# Fitting a minibinder to a ComF family protein

A tyrosine, with its broad aromatic ring and hydrogen-bonding hydroxyl, stands on a helix of the target, a ComF family protein from Bacteroidota. The binder facing it is a helical miniprotein of 85 residues. All structures and binding outcomes here are computational estimates, and none has been measured.

Target sequence: MIRWLQDLLLFFFPVNCLVCGKSLHNTEEVLCLGCEYRMPRTGYRDDPENPVSKLFWGRVPVECGTSLFRFEKGSSYQTLLHALKYKGNRKSGIYLGRLLGHELKTTSYSECEMIIPVPLHKKRYRERGYNQSELIGRGLSDVLGIPMATNVLVRTRQHDSQTTMGRLDRFENVSGNFSLSPRAPDISDRRILLIDDVVTTGATLETCCRVLLGSFRCKIYVATVSCA

Starting binder: MDLFADVDDSDPDAAEALARIARKYARKNPDAESIRKLIRDLRKRPNPSAERFVEVAELALEEGNVPRARYFLDRYLERLSDLLQ

A model of the two together, with the target as the first chain:
């Protein structure tokens, strides 16, 4: 199909809800209001004993952790996570970040002073052209009014342990596949909102926390769009 | 007892003022009755394009889910500000 004809067809066909397939009203984005209402939200919010917070108990000092919704196998809401990874839809990432922001607006997470997205591996960034956590952070920042910093954490290369860089890690506060950016501002005494798209075991987020806490006396809150 | 009595509806920044006042009130008064009052006062200034958000906020209150009601209230306030830009 000729590209201009494809663009014309998209103009005349309304955008559909990613979950139920119904046409979206002009007041709706990505999800219709019914699907947004019925989203299987965790409701964890500020509960320090919720399942996401517990992932970090005994491992790293996280003030509190939460997720917007629970992943359920076979749920129609799986399409939201697919849209983040496989469809390349930047709008969905920003939208989910805004929903997360509205969920957190009335919580202690809204008192955080900086949003830090988990950096994407360089190879995957080249494949996708964007970092989903940055898009989520954009939407979250828009709603909460909290600035996002993408110049704090970076992913290190796979072979760092076999190089001069690996032997210098103790001077640069490196942990696993993550390190501080050379341009990282001093975030001591700040409350930090560390974000990612999905949390499962918490291993990635834990590693990021270790890097931050190894250099700064900060307080870390964690938030993701989904949890397994 | 109108929470928004001092807002000048002819002001181009009226929507932002409503949103600011509403968010401050909801933060200080998280209980169901206070949120119900807030919604009632907001609906005195109907906004057809955003009204559905306040309707689902009321539904959440009927179900006893105050956090969800506050979530959709904030969605309403966001939409109200966007419509006036």
């Amino acid at each position: 199909m000729i590209r201009w004809l494809q663009d014309l067809l998209l103009f005349f066909f309304p955008v559909n809800c990613l979950v139920c397939g119904k046409s979206l009203h002009n007041t709706e984005e990505v999800l219709c209001l019914g699907c947004e209402y019925r989203m299987p939200r965790t409701g964890y919010r500020d509960d320090p004993e919720n399942p996401v917070s517990k992932l970090f108990w005994g491992r790293v000092p996280v003030e509190c952790g939460t997720s917007l919704f629970r992943f359920e196998k076979g749920s129609s809401y799986q399409t939201l996570l697919h849209a983040l990874k496989y469809k390349g839809n930047r709008k969905s990432g920003i939208y989910l970040g805004r929903l997360l922001g509205h969920e957190l607006k009335t919580t202690s997470y809204s008192e955080c002073e900086m949003i830090i997205p988990v950096p994407l591996h360089k190879k995957r960034y080249r494949e996708r052209g964007y970092n989903q956590s940055e898009l989520i952070g954009r939407g979250l920042s828009d709603v909460l009014g909290i600035p996002m910093a993408t110049n704090v954490l970076v992913r290190t290369r796979q072979h760092d342990s076999q190089t001069t860089m690996g032997r210098l890690d103790r001077f640069e506060n490196v942990s696993g596949n993550f390190s501080l950016s050379p341009r990282a501002p001093d975030i001591s005494d700040r409350r930090i909102l560390l974000i990612d798209d999905v949390v499962t075991t918490g291993a990635t987020l834990e590693t990021c926390c270790r890097v931050l806490l190894g250099s700064f006396r900060c307080k870390i809150y964690v938030a993701t769009v989904s949890c397994a | 007892m109108d929470l928004f009595a001092d807002v000048d509806d002819s002001d181009p920044d009226a929507a932002e003022a409503l949103a600011r006042i509403a968010r401050k009130y909801a933060r200080k008064n998280p209980d169901a009755e206070s949120i119900r009052k807030l919604i009632r006062d907001l609906r005195k200034r109907p906004n057809p394009s955003a009204e559905r958000f306040v309707e689902v906020a009321e539904l959440a209150l009927e179900e006893g889910n105050v956090p969800r009601a506050r979530y959709f209230l904030d969605r309403y306030l966001e939409r109200l500000s966007d419509l006036l830009q």

That tyrosine is the target's Tyr37, which shares a helix with Leu33 and Glu36. Another target helix carries Arg98, Leu99, His102, Glu103 and Lys105, while loops supply Arg41, Arg45 and Thr106. The binder meets them mainly with its helices 3 and 4. Each variant is made from, and compared with, the working design, meaning the best so far.

## E78S

Q: What happens when Glu78, on binder helix 4, becomes serine?

A: The variant is predicted to bind far worse. Glu78 forms a salt bridge with the target's Arg98 and lies against His102, hydrogen-bonding to it. Serine is uncharged and probably too short to do either job, and the model finds no reliable placement for the binder. Glu78 stays.

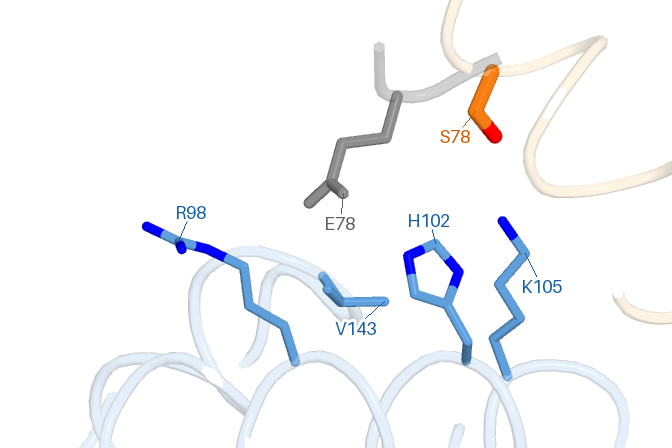
E78S near the target's Arg98, His102 and Lys105, with the old side chain gray, the new one orange and target residues blue. Throughout, dashed lines are the polar contacts of just the one model drawn; the text counts only contacts that most of the models share.

## F53Y and F72L

Q: How does the binder fare with F53Y on helix 3 and F72L on helix 4?

A: Predicted binding is far worse. Both phenylalanines touch the target's Leu33, and Phe72 also covers Glu36 and Tyr37. The variant has no dependable bound structure. An added hydroxyl at 53 or a lost ring at 72 could disturb this largely nonpolar packing, but their effects cannot be separated. Neither is kept.

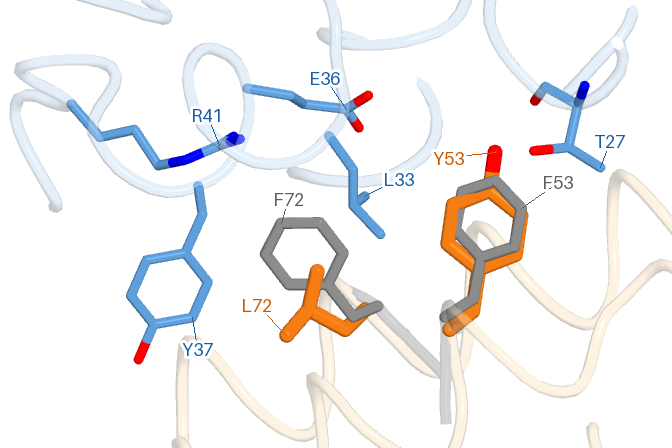
F53Y and F72L, laid onto the earlier design's pose, near the target's Leu33, Glu36 and Tyr37.

## S34D

Q: What does S34D, on binder helix 2, do?

A: Predicted binding is about the same. Neither serine nor aspartate makes lasting contact with the target, which likely explains the indifference. Some contacts elsewhere lapse, including binder Val56 with target Tyr37, without evident cost. The working design keeps Ser34.

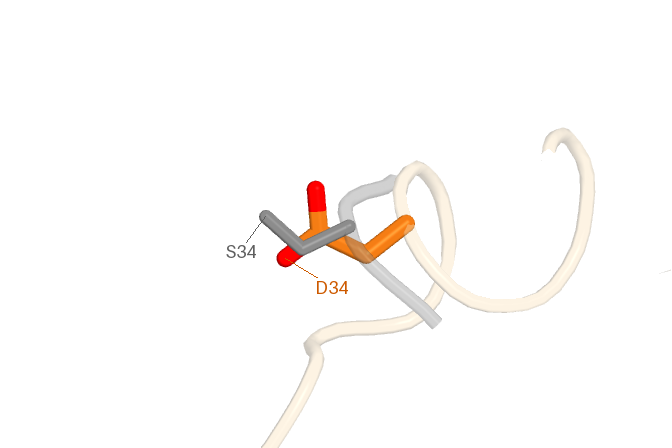
S34D, with no target residue close enough to be drawn.

## F72M

Q: What follows from F72M alone?

A: This variant is predicted to bind far worse. Phe72's contacts with the target's Leu33, Glu36 and Tyr37 give way to an uncertain binding arrangement. Methionine is hydrophobic but flexible, so the site seems to need a broad, rigid surface as well as nonpolar character. Phe72 remains.

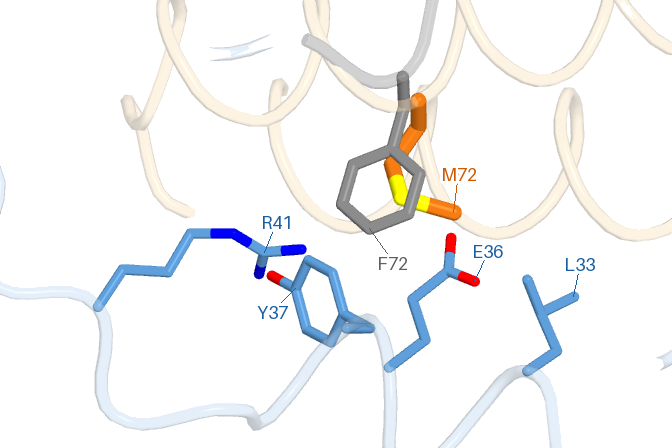
F72M beside the target's Leu33, Glu36, Tyr37 and Arg41.

## R75Q

Q: How does R75Q, on helix 4, affect the design?

A: The prediction is for far worse binding. The binder's Arg75 pairs with the target's Glu36 and rests against Leu99 and His102. Glutamine is shorter and neutral, so it cannot supply the salt bridge, a plausible reason why no convincing complex emerges. Arg75 is retained.

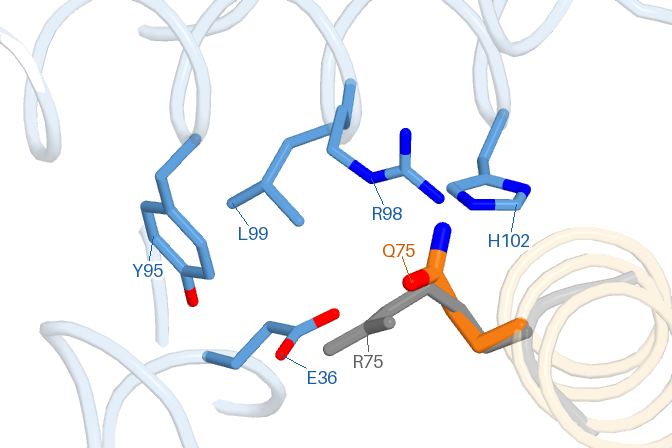
R75Q, laid onto the earlier design's pose, near the target's Glu36, Leu99 and His102.

## R68K

Q: What happens when Arg68, on helix 4, becomes lysine?

A: The variant is predicted to bind far better. Like arginine, lysine lies against the target's Tyr37 and hydrogen-bonds to its backbone, but the close approach of like charges with target Arg41 disappears. Binder Ala60 also gains a backbone hydrogen bond to Tyr37. Lysine is still positive, so its smaller tip may simply fit with less repulsion. R68K enters the working design.

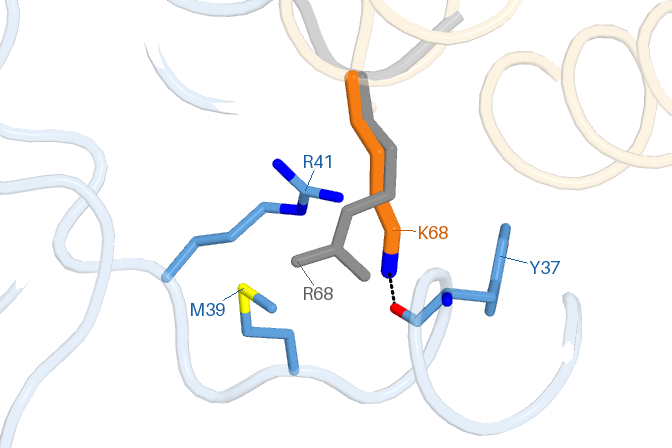
R68K beside the target's Tyr37, Met39 and Arg41.

## Y71D

Q: What is the effect of Y71D, on helix 4?

A: Binding is predicted to be far worse. The binder's Tyr71 hydrogen-bonds to the target's Glu36 and Arg41 and also fits against Leu99, His102 and Glu103. With aspartate, the binder cannot be placed with confidence. The short side chain probably leaves a gap while bringing negative charge near the glutamates. Tyr71 stays.

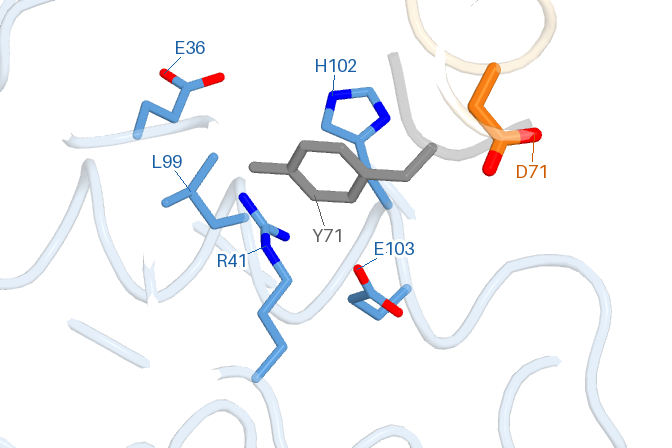
Y71D among the target's Glu36, Arg41, Leu99, His102 and Glu103.

## D74S and L84A

Q: How do D74S and L84A, both on helix 4, fare together?

A: The pair is predicted to bind better. Asp74 hydrogen-bonds to the target's His102 and forms a salt bridge with Lys105. Serine gives up Lys105 but keeps the hydrogen bond and settles against His102. Position 84 has no persistent target contact either way, and binder Arg79 loses its packing with target Thr27. A snugger fit at His102 may help, though neither mutation is isolated. Both are carried forward.

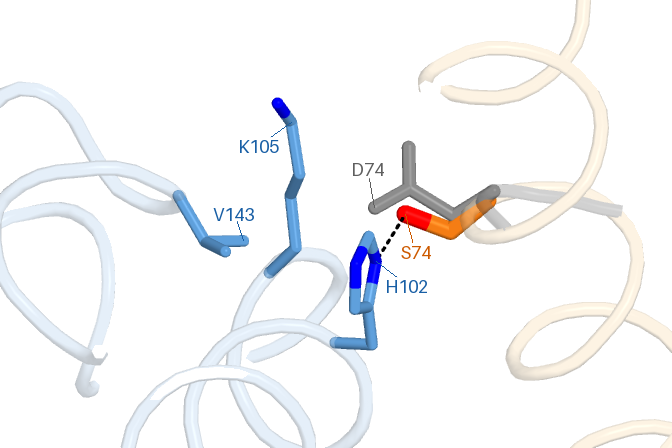
D74S near the target's His102, Lys105 and Val143.

## R52M and K68I

Q: What comes of pairing R52M, on helix 3, with K68I?

A: Far worse binding is predicted, and the bound arrangement becomes unreliable. Binder Arg52 forms a salt bridge with the target's Glu28 and touches Leu33, while Lys68 hydrogen-bonds to the Tyr37 backbone. The nonpolar replacements can make neither polar link, and either loss could matter. Both are dropped.

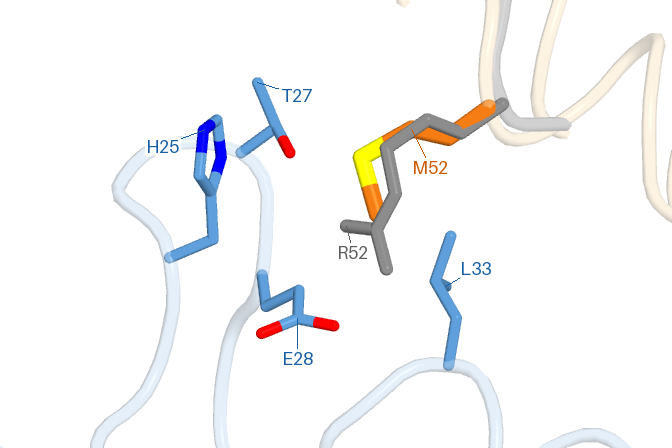
R52M near the target's His25, Thr27, Glu28 and Leu33.

## K68L, S74E and R79K

Q: How does helix 4 respond to K68L, S74E and R79K?

A: The variant is predicted to bind far worse. Leu68 touches the target's Tyr37 and Arg41 but lacks lysine's hydrogen bond. Glu74 only grazes His102 and Lys105, losing serine's bond to His102. Lys79 sits more firmly against target Thr27 than arginine does. Elsewhere, binder Ala60 loses its bond to Tyr37, and Val56 and Phe72 leave Leu33. The missing hydrogen bonds plausibly outweigh the new packing, but no single mutation can be blamed. None is kept.

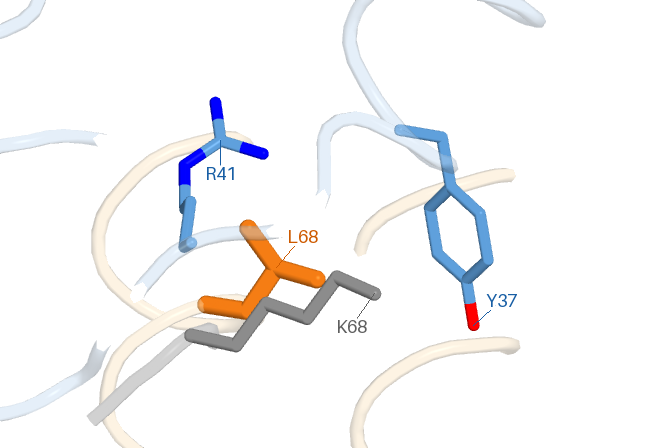
K68L beside the target's Tyr37 and Arg41.

## R23Y

Q: What does R23Y, on helix 1, do?

A: It is predicted to bind better. Binder Arg23 holds a positive charge near the target's Lys105, whereas neutral tyrosine lies against Lys105 and Thr106. Binder Ala26 and Arg27 now reach Thr106, and Arg27 hydrogen-bonds to the Lys105 backbone. Replacing repulsion with packing apparently draws helix 1 in, outweighing losses elsewhere such as Arg52's salt bridge with target Glu28. Tyr23 joins the working design.

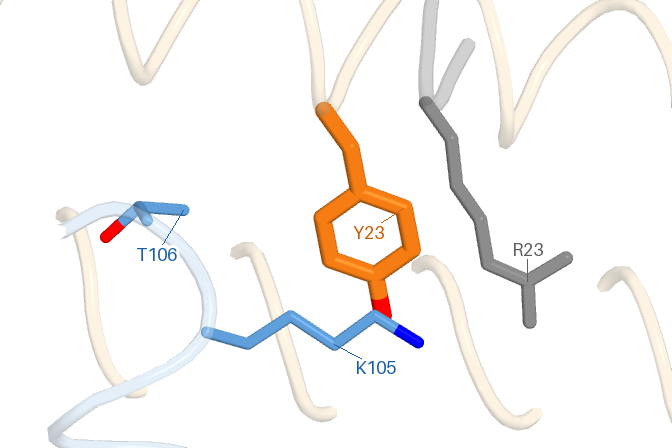
R23Y next to the target's Lys105 and Thr106.

## F72Q

Q: How does the binder fare with F72Q?

A: Predicted binding is far worse, with no trustworthy complex. In the working design, Phe72 lies against the target's Glu36 and Tyr37. Glutamine is polar and, like methionine, lacks a ring, again suggesting that a broad nonpolar face matters here. Phe72 stays.

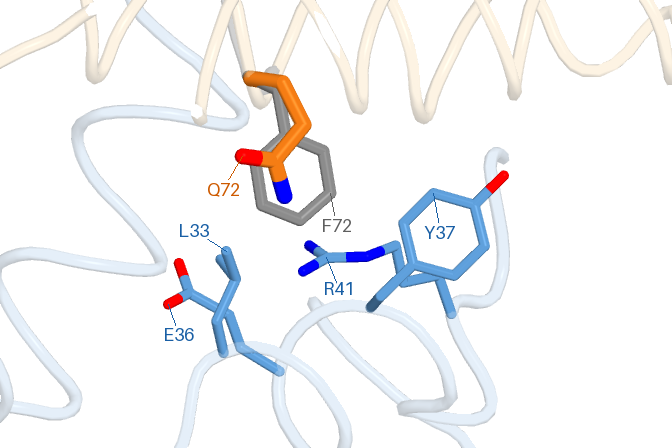
F72Q, laid onto the earlier design's pose, near the target's Leu33, Glu36 and Tyr37.

## A60M, Y71L and F72H

Q: What happens with A60M on helix 3, plus Y71L and F72H?

A: The combination is predicted to bind far worse, and its placement is uncertain. Methionine adds bulk where Ala60 sits against the target's Tyr37. Leucine lacks the hydroxyl that links Tyr71 to target Glu36. Histidine offers a smaller, more polar ring where Phe72 meets Glu36 and Tyr37. Any of these could be responsible, and all are discarded.

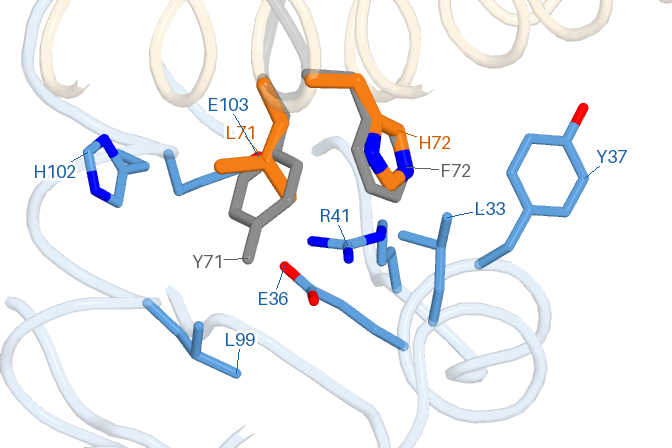
Y71L and F72H, laid onto the earlier design's pose, near the target's Glu36, Tyr37 and His102.

## V54L, P67G and D82E

Q: What follows from V54L on helix 3, with P67G and D82E on helix 4?

A: Better binding is predicted. Position 54 stays clear of the target. Gly67 loses proline's packing against target Arg45 but keeps the backbone hydrogen bond. Glu82, longer than aspartate, makes a new salt bridge with target Arg98. Binder Phe72 regains Leu33, while Arg52 loses a hydrogen bond to target Thr27. The salt bridge is an appealing explanation, but it is not tested alone. All three mutations are adopted.

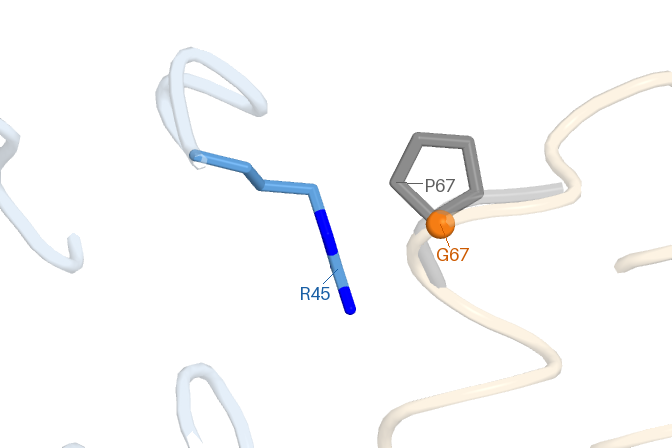
P67G beside the target's Arg45.

## A60I

Q: What is the effect of A60I alone?

A: This variant is predicted to bind worse. Isoleucine still touches the target's Tyr37, but Ala60's backbone hydrogen bond disappears, as does the packing of binder Val56, Leu59 and Glu63 around that tyrosine. The branched side chain probably props helix 3 away from it. Ala60 remains.

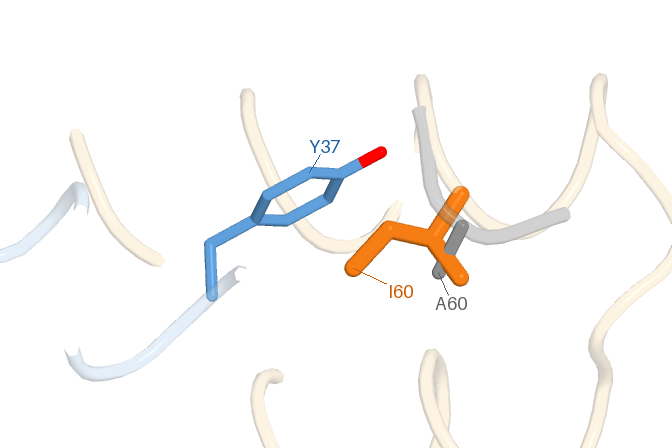
A60I beside the target's Tyr37.

## E63P, G67A and S74G

Q: How does E63P, on helix 3, fare alongside G67A and S74G?

A: Predicted binding is worse. Pro63 loses glutamate's hydrogen bond and packing with the target's Tyr37. Ala67 touches Arg45 but loses the backbone bond, and Gly74 merely brushes His102 where serine hydrogen-bonds to it. New contacts, including a bond from binder Arg27 to target Ser110, evidently do not compensate. Proline and glycine may also weaken their helices. The working design is unchanged.

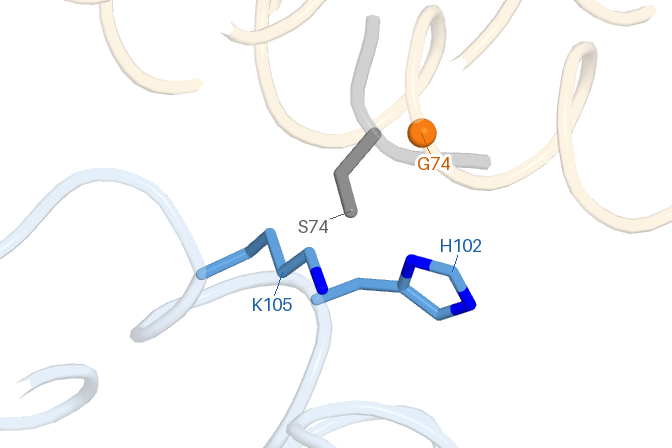
S74G near the target's His102 and Lys105.

## Y23Q and Y71L

Q: What happens when Y23Q is combined with Y71L?

A: The variant is predicted to bind far worse. Gln23 hardly reaches the target's Lys105, and binder Ala26 and Arg27 leave Thr106. Leu71 still meets Arg41, His102 and Glu103, but loses Leu99 and Glu36, including the hydrogen bond. Both smaller side chains appear to underfill their sites, though their shares of the loss are unknown. Both tyrosines stay.

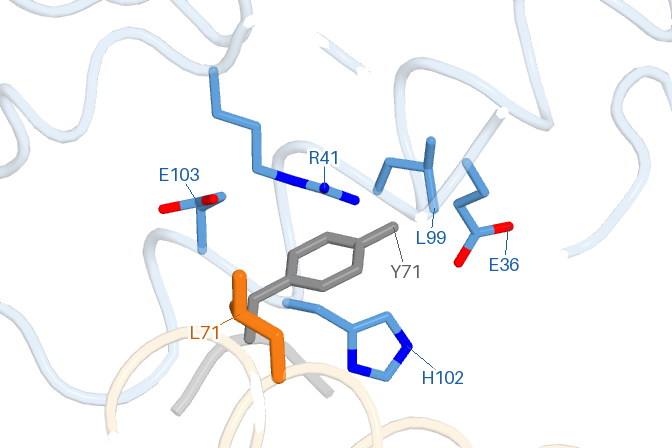
Y71L among the target's Glu36, Arg41, Leu99, His102 and Glu103.

## Y23R, R52E and E78S

Q: What comes of Y23R, R52E and E78S together?

A: Worse binding is predicted. Arg23 touches the target's Lys105 but restores the like-charge pairing. Glu52 keeps Leu33 and loses the salt bridge with Glu28. Ser78 loses Arg98 and only skims His102. The drop is smaller than for E78S earlier, perhaps because binder Glu82 can now pair with Arg98, although the designs differ in several ways. None is kept.

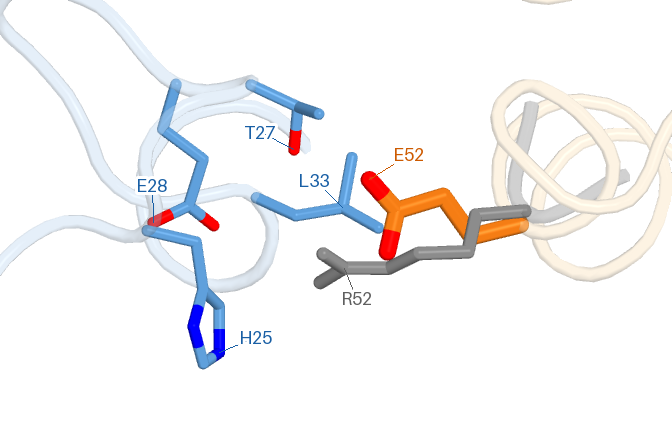
R52E near the target's His25, Thr27, Glu28 and Leu33.

## The resulting design

The best design overall carries R23Y, V54L, P67G, R68K, D74S, D82E and L84A. It is predicted to bind far better than the starting binder, with a confidently modelled interface.

Final binder: MDLFADVDDSDPDAAEALARIAYKYARKNPDAESIRKLIRDLRKRPNPSAERFLEVAELALEEGNVGKARYFLSRYLERLSELAQ

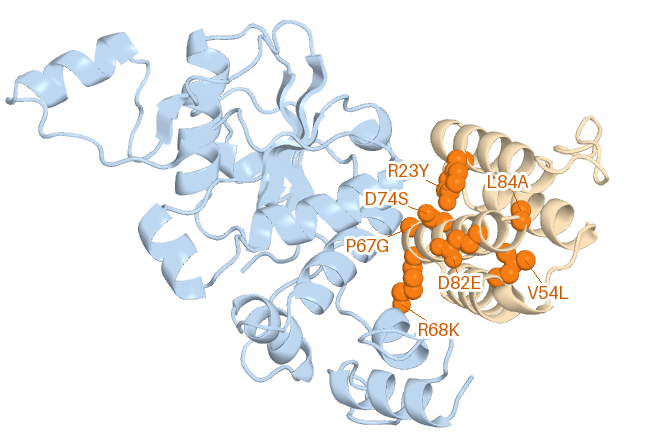
The whole final complex, with the target pale blue, the binder pale orange and side chains that differ from the start as orange spheres.

## What this target wants

The predictions favor an aromatic center on binder helix 4. Tyr71 spans the target's Glu36, Arg41, Leu99, His102 and Glu103, while Phe72 covers Leu33, Glu36 and Tyr37. Every variant replacing either is predicted to bind far worse.

Around the target's Tyr37, they favor a small residue at binder position 60, leaving room for Val56, Leu59 and Glu63, and a lysine at 68 that hydrogen-bonds to the target backbone.

They also favor long side chains with complementary charges: binder Arg75 for target Glu36, and Glu78 for Arg98. A small hydrogen-bonding serine at 74 facing His102, and Glu82 facing Arg98, appear suitable, though both arrive with other mutations. On helix 1, a neutral tyrosine at 23 suits the target's Lys105.

The predictions argue against arginine beside the target's Arg41 or Lys105, bulk at binder position 60, loss of the rings at 71 and 72, and short or neutral replacements at 75 and 78.